User: A proline in a lysine-rich loop marks this site on the tissue inhibitor of metalloproteinase from Chitinophaga caeni.

Target: MNRQIGLMFGILLLFAHSSTWACSCVGEMSVKKALKKNDIVFIGKVISMEKITITQNLSGTETNINHYFYRFTFTIEKRYKGKVKTSAIEITTGVGSGDCGYKFEIGKSYVVYANKRKRYFNEGPKVKTFLYTDVCERTTVKVAEEKNEIEKYRKFLFVK

Starting 78-residue minibinder: QMFKIEDDSGDAMYVFQAKNGNSVVAPIDKNGDADLSKARIYYSPENDDSDDDDDGEPISASELAELEEALRKFKAAQ

Co-folded model of the target and the binder:
Amino acid sequence: MNRQIGLMFGILLLFAHSSTWACSCVGEMSVKKALKKNDIVFIGKVISMEKITITQNLSGTETNINHYFYRFTFTIEKRYKGKVKTSAIEITTGVGSGDCGYKFEIGKSYVVYANKRKRYFNEGPKVKTFLYTDVCERTTVKVAEEKNEIEKYRKFLFVK
Amino acid sequence: QMFKIEDDSGDAMYVFQAKNGNSVVAPIDKNGDADLSKARIYYSPENDDSDDDDDGEPISASELAELEEALRKFKAAQ
């Protein structure tokens, strides 16, 4: 009896360890907060993906360090926030797992909450402004549900 | 420090990060050469939470000379 209880705890610890091996996000974010925090919010369909490779040469050495990101191009289906005059928009994210990259799939539609960034990573070089999202933002493939939440929030602002 | 940023479409750039935190960026043409006529400097303000887009500014002659030296060292290390 006690041996089987100990074995059950051991198995649970193994599964708990495996299930906690994931990107860690701080806080929960309502639609109101997400609309306020993010620079660009839209519904769009992914039409292409490009891998970005950043090769860092360590000064005084022949050693290089590589950093990887994805840049996804979307066609815009609906705009909620931000000035987007083009038919397409580029969103950068990490490659997944520990960098909190959002795993977009070509051909699928998403509600995207993105922010302007000027660096790919902390202590990296400043570059031209780009748009960034990750799994810690409110970005989602559940378009119908998220659209309803956004529109309920907006109707609240205009309802008597 | 020197960075190369490239994507799958073949677009690439060199980025030189100076010790003061400023970055000089030059696109790489299809021959693999830096196009220094299109080089831009990005100033690293103490407050980097600006809402404004940053497309960079034209570089000075001294900044161009630093970029040329950084590129020479980077290519020699490849």

How do they meet?

Advisor: That proline, target Pro125, lies against binder Phe3, Val15 and Gln17. The binder's first strand pairs with a target strand, and its acidic loop faces the target's basic residues. Every structure and outcome here comes from computational prediction, with nothing measured in a lab.

User: Binder loop residue Asp54 touches target Lys118, forms a salt bridge with Lys126 and hydrogen-bonds to Thr129. How does D54W fare against the starting baseline?

Advisor: It is predicted to fare worse. The tryptophan only grazes target Lys128, and binder Asp52 and Asp53 lose contacts too. Its bulk probably unsettles the loop.

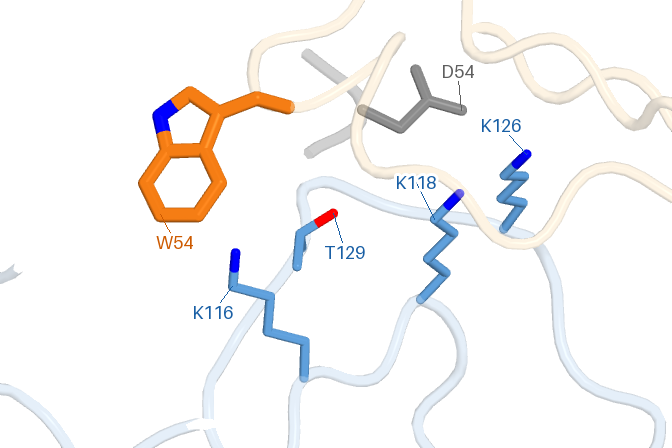
D54W, with the old side chain gray, the new one orange, and target Lys116, Lys118, Lys126 and Thr129 blue. Each close-up shows one of several predicted models, with close polar atoms joined by dashes; the text follows the consensus of the predictions, so the two can differ.

User: Tyr42, on the binder's fourth strand, rests against target Lys126, Val127 and Lys128. True or false: Y42W strengthens predicted binding.

Advisor: False; predicted binding gets weaker. The new ring keeps target Val127 and Lys128 but loses Lys126, and hydrogen bonds to target Asn57 and Gly124 disappear elsewhere. The larger ring may disturb how the binder sits.

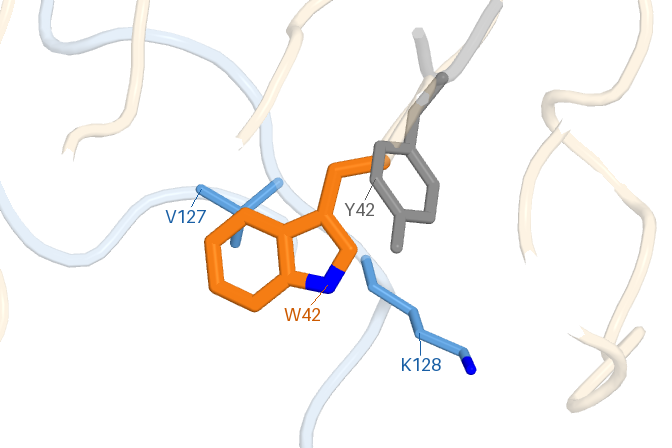
Y42W by target Val127 and Lys128, with the old binder overlaid on the new pose.

User: Binder loop residue Asp53 pairs with target Lys116 and touches Thr129. Summarise the consequence of D53P.

Advisor: Essentially unaltered binding is predicted. Proline loses the salt bridge and only brushes target Thr129, suggesting that this charge pair is dispensable.

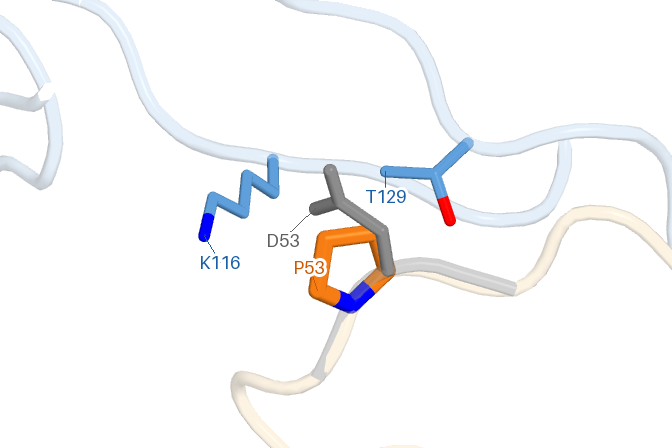
D53P with target Lys116 and Thr129.

User: Nearby, binder Asp55 just reaches target Lys128. Does D55Q sacrifice predicted strength?

Advisor: No, modelled strength is preserved. Glutamine settles against that lysine while binder Asp52 and Asp54 each lose a contact, possibly an even trade.

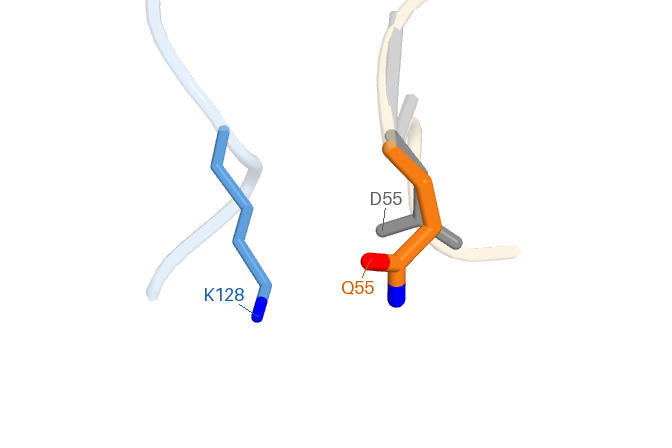
D55Q beside target Lys128.

User: Assume D54A is introduced, replacing the aspartate that meets target Lys118, Lys126 and Thr129. Is binding predicted to drop?

Advisor: No, it is predicted to stay level. Alanine gives up those contacts and skims target Lys128, which gains a salt bridge from binder Asp55. The loop seems able to compensate, so tryptophan's problem is more likely its size than the missing charge.

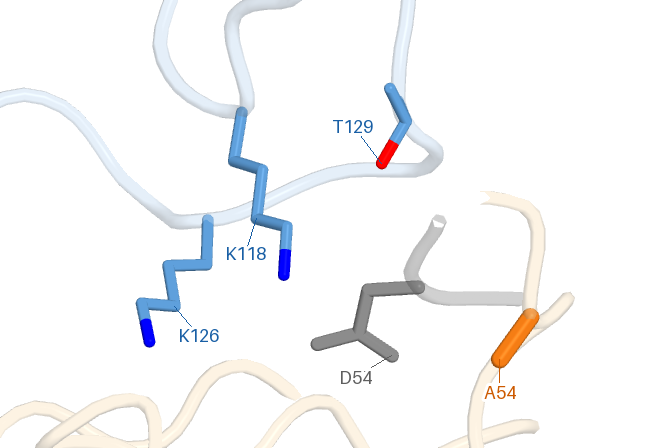
D54A with target Lys118, Lys126 and Thr129.

User: Binder loop residue Asp48 forms salt bridges with target Arg119 and Lys126. Tell me plainly whether D48E helps or harms.

Advisor: Neither, really, in the prediction. The longer glutamate finds no lasting partner, so those bridges may contribute little.

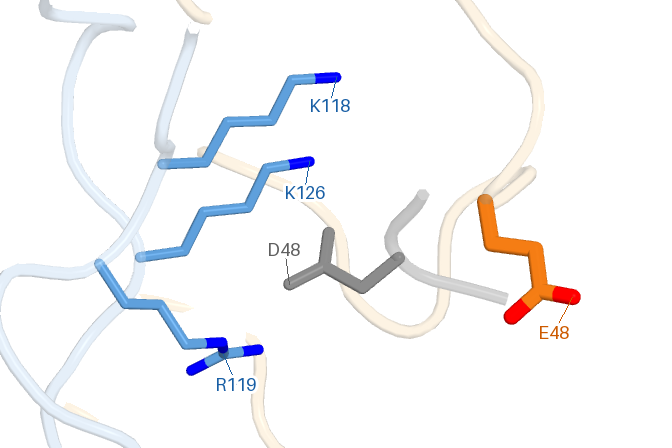
D48E with target Lys118, Arg119 and Lys126.

User: Glu6, on the binder's first strand, bonds backbone to backbone with target Thr53. How does E6D fare against the baseline?

Advisor: It is predicted to fare about equally. The bond persists, probably because strand pairing here depends little on side-chain length.

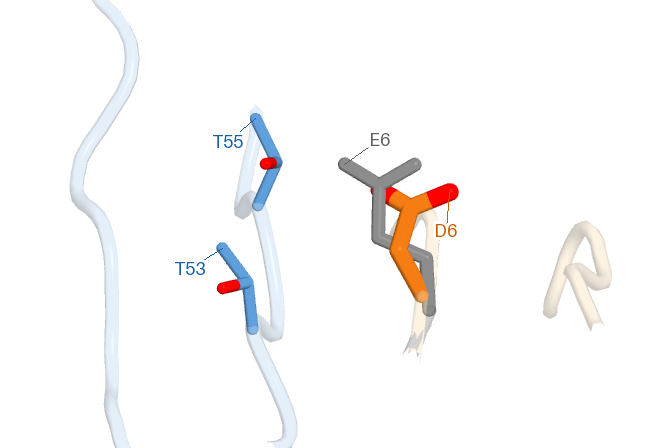
E6D opposite target Thr53 and Thr55.

User: Binder loop residue Ser44 hydrogen-bonds to target Arg119. True or false: S44H strengthens modelled binding.

Advisor: False; modelled binding is essentially unchanged. Histidine hardly reaches the arginine, but a new salt bridge from binder Asp55 to target Lys128 may offset that.

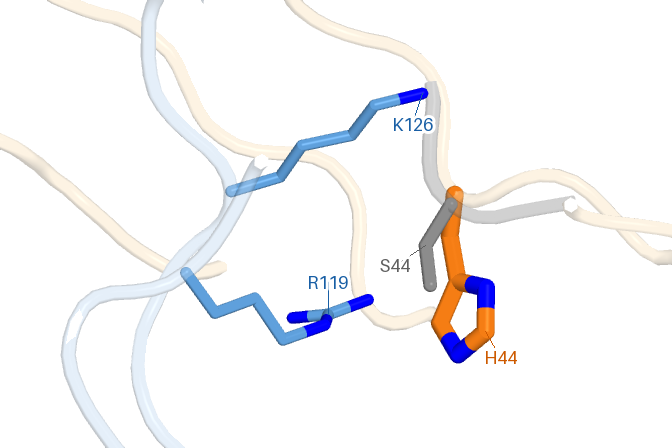
S44H with target Arg119 and Lys126.

User: Next door, binder Tyr43 bonds through its backbone to target Lys126. Does Y43K sacrifice predicted strength?

Advisor: No, strength is expected to hold. Some acidic-loop contacts change, but lysine keeps the backbone bond, which presumably needs no ring.

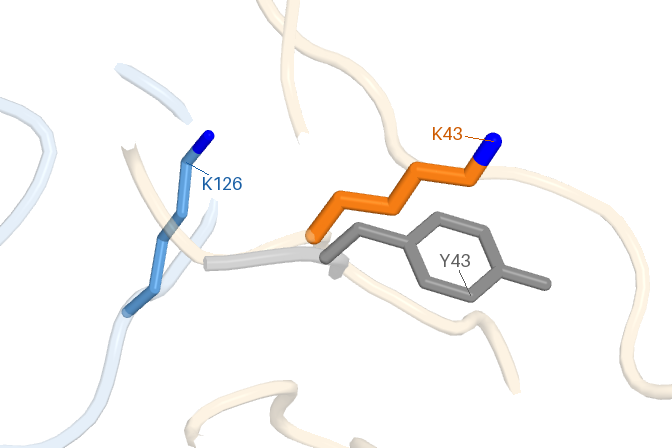
Y43K beside target Lys126.

User: Gln17, on the binder's second strand, lies against target Pro125 and hydrogen-bonds to the Gly124 backbone. With Q17N, is binding predicted to drop?

Advisor: Yes, it is predicted to drop sharply. Asparagine bonds to the backbone of target Glu123 instead, the pose shifts, and binder Phe3 loses target Ile54 and Pro125. An amide one carbon shorter apparently favors a different, poorer arrangement.

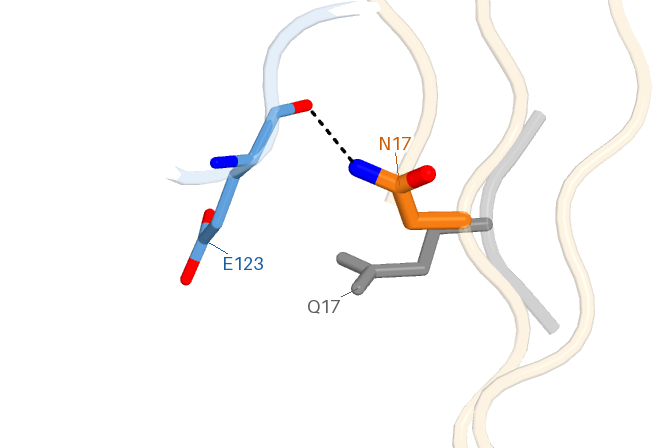
Q17N by target Glu123, with the old binder overlaid on the new pose.

User: Phe74, on the binder's helix, leans on target Asn57. Plainly, does F74R help or harm?

Advisor: It harms predicted binding. Arginine makes no stable target contact, and hydrogen bonds to target Lys118, Arg119 and Gly124 vanish elsewhere. A flat ring probably suits this spot better than a flexible, charged chain.

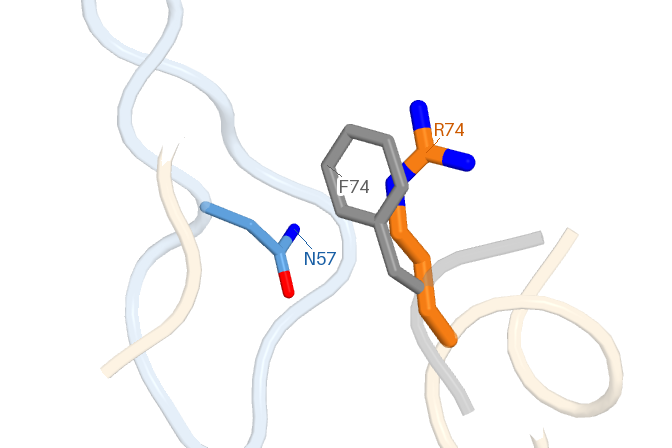
F74R with target Asn57.

User: The binder's terminal Gln78 grazes target Asn64. Summarise the consequence of Q78S.

Advisor: Computed binding is about the same. Serine loses that glancing contact, which likely matters little.

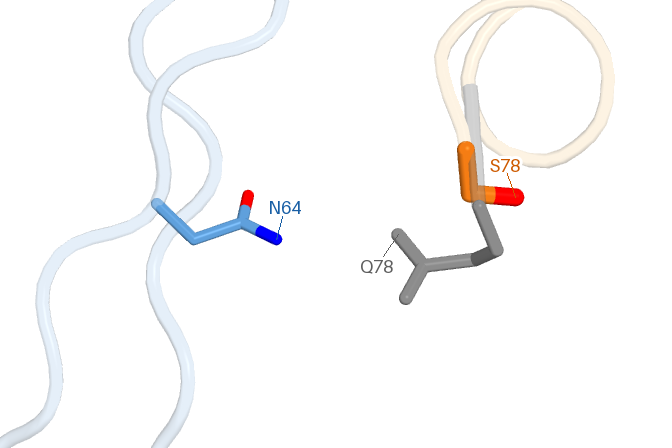
Q78S with target Asn64.

User: Q17G removes the binder side chain that meets target Gly124 and Pro125. How does this trial compare with the baseline?

Advisor: It fares worse in the prediction. Glycine keeps neither contact, which supports a need for glutamine's reach. Asparagine may cost more because it also redirects the hydrogen bond.

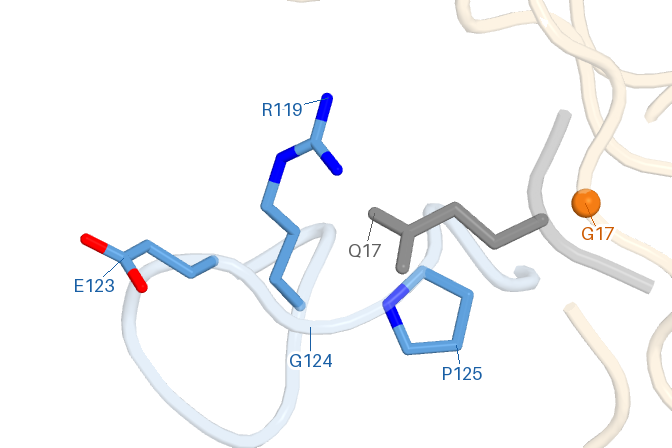
Q17G with target Arg119, Glu123, Gly124 and Pro125.

User: Asp7, on the binder's first strand, forms a salt bridge with target Arg71 and lies against Glu50. True or false: D7A strengthens predicted binding.

Advisor: True, predicted binding improves, and this swap is the first to enter the baseline. Alanine lightly brushes target Glu50, Lys51, Ile52 and Arg71, while binder Ser9 gains a backbone hydrogen bond to that glutamate. Relieving repulsion between two acids probably outweighs the lost bridge.

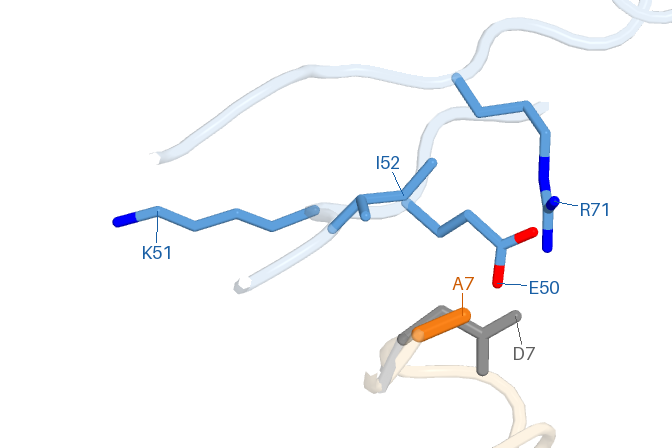
D7A with target Glu50, Lys51, Ile52 and Arg71.

User: On that baseline, F74Y changes the helix ring resting on target Asn57. Does it sacrifice predicted strength?

Advisor: No, predicted strength improves, and the swap is carried forward. Tyrosine rests on the same asparagine. Its hydroxyl may suit the polar surroundings, though the contacts do not explain the gain.

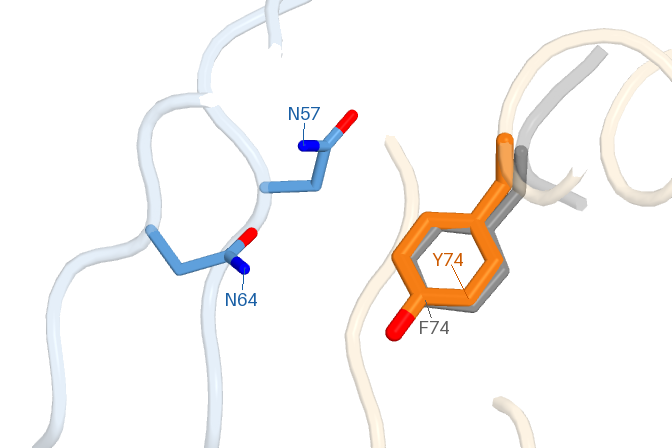
F74Y with target Asn57 and Asn64.

User: Binder loop residue Ser9 hydrogen-bonds to target Glu50 through both backbone and side chain. Assume S9G is introduced. Is binding predicted to drop?

Advisor: Yes, it is predicted to drop, so serine stays. Both bonds disappear: glycine has no hydroxyl, and its flexibility may loosen the backbone.

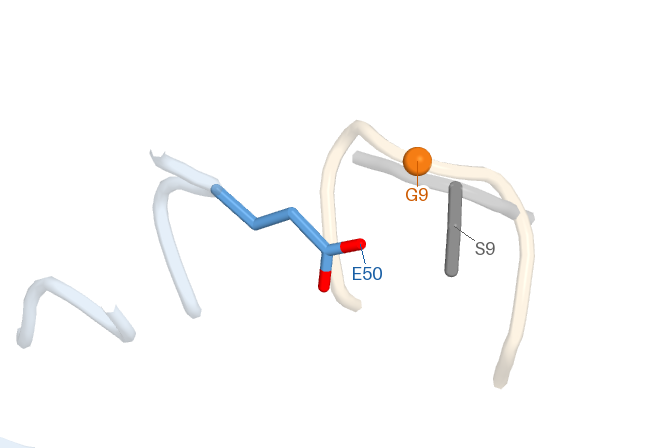
S9G with target Glu50.

User: Binder Tyr74 sits against target Asn57. Tell me plainly whether Y74N helps or harms.

Advisor: It greatly harms modelled binding. The new side chain has no consistent target contact, and binder Gln1 comes away from target Gln56. As arginine also does poorly here, polarity without a ring seems insufficient.

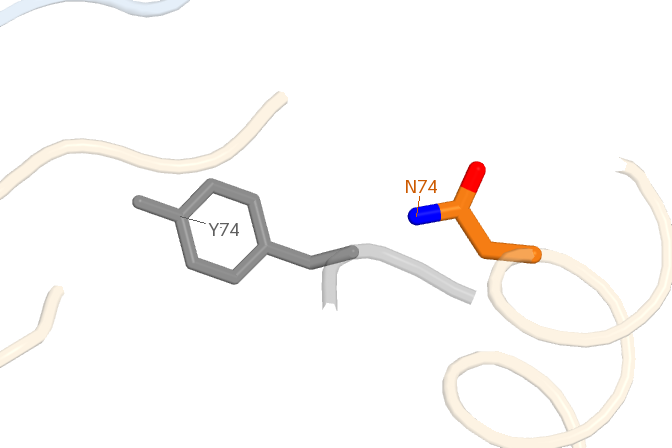
Y74N, with the old binder overlaid on the new pose.

User: Binder loop residue Asp52 bonds through its backbone to target Lys118. How does D52E fare against the baseline?

Advisor: About equally, by prediction, so the swap is not kept. Glutamate preserves the charge and the backbone bond, which likely explains the tolerance.

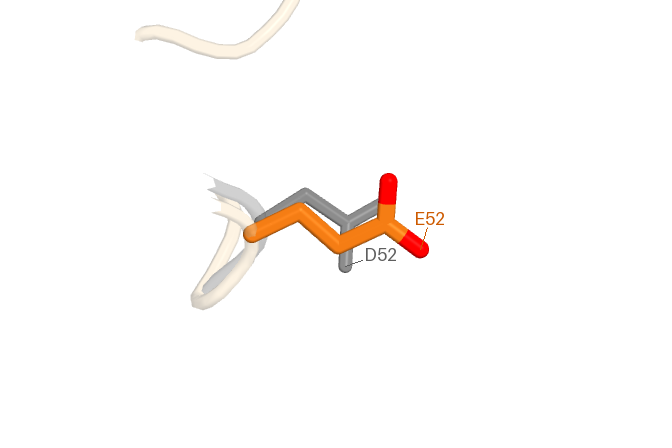
A close-up of D52E in the binder.

User: Which design comes out best overall?

Advisor: D7A+F74Y, predicted to be far better than the start, with a confidently modelled interface.

Its sequence: QMFKIEADSGDAMYVFQAKNGNSVVAPIDKNGDADLSKARIYYSPENDDSDDDDDGEPISASELAELEEALRKYKAAQ

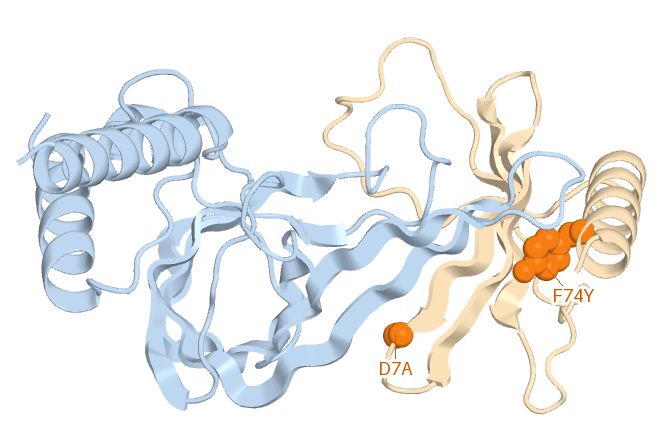
The final complex, with the target pale blue, the binder pale orange and the D7A+F74Y side chains as orange spheres.

User: What does this target want from a binder?

Advisor: The predictions favor a binder strand paired along target Lys51 to Asn57, with binder Phe3, Val15 and Gln17 gathered around target Pro125. On the binder, they prefer glutamine at 17, tyrosine over tryptophan at 42, and an aromatic ring at 74, where tyrosine is the best tried. Near target Glu50, they favor a small, uncharged residue at binder position 7 and a hydrogen-bonding serine at 9.

They tolerate losing individual salt bridges from the acidic loop, and the swaps tried where only the backbone makes contact. They disfavor an acid beside target Glu50, tryptophan's bulk at binder position 54, glycine at 9, a shortened side chain at 17 and loss of the ring at 74.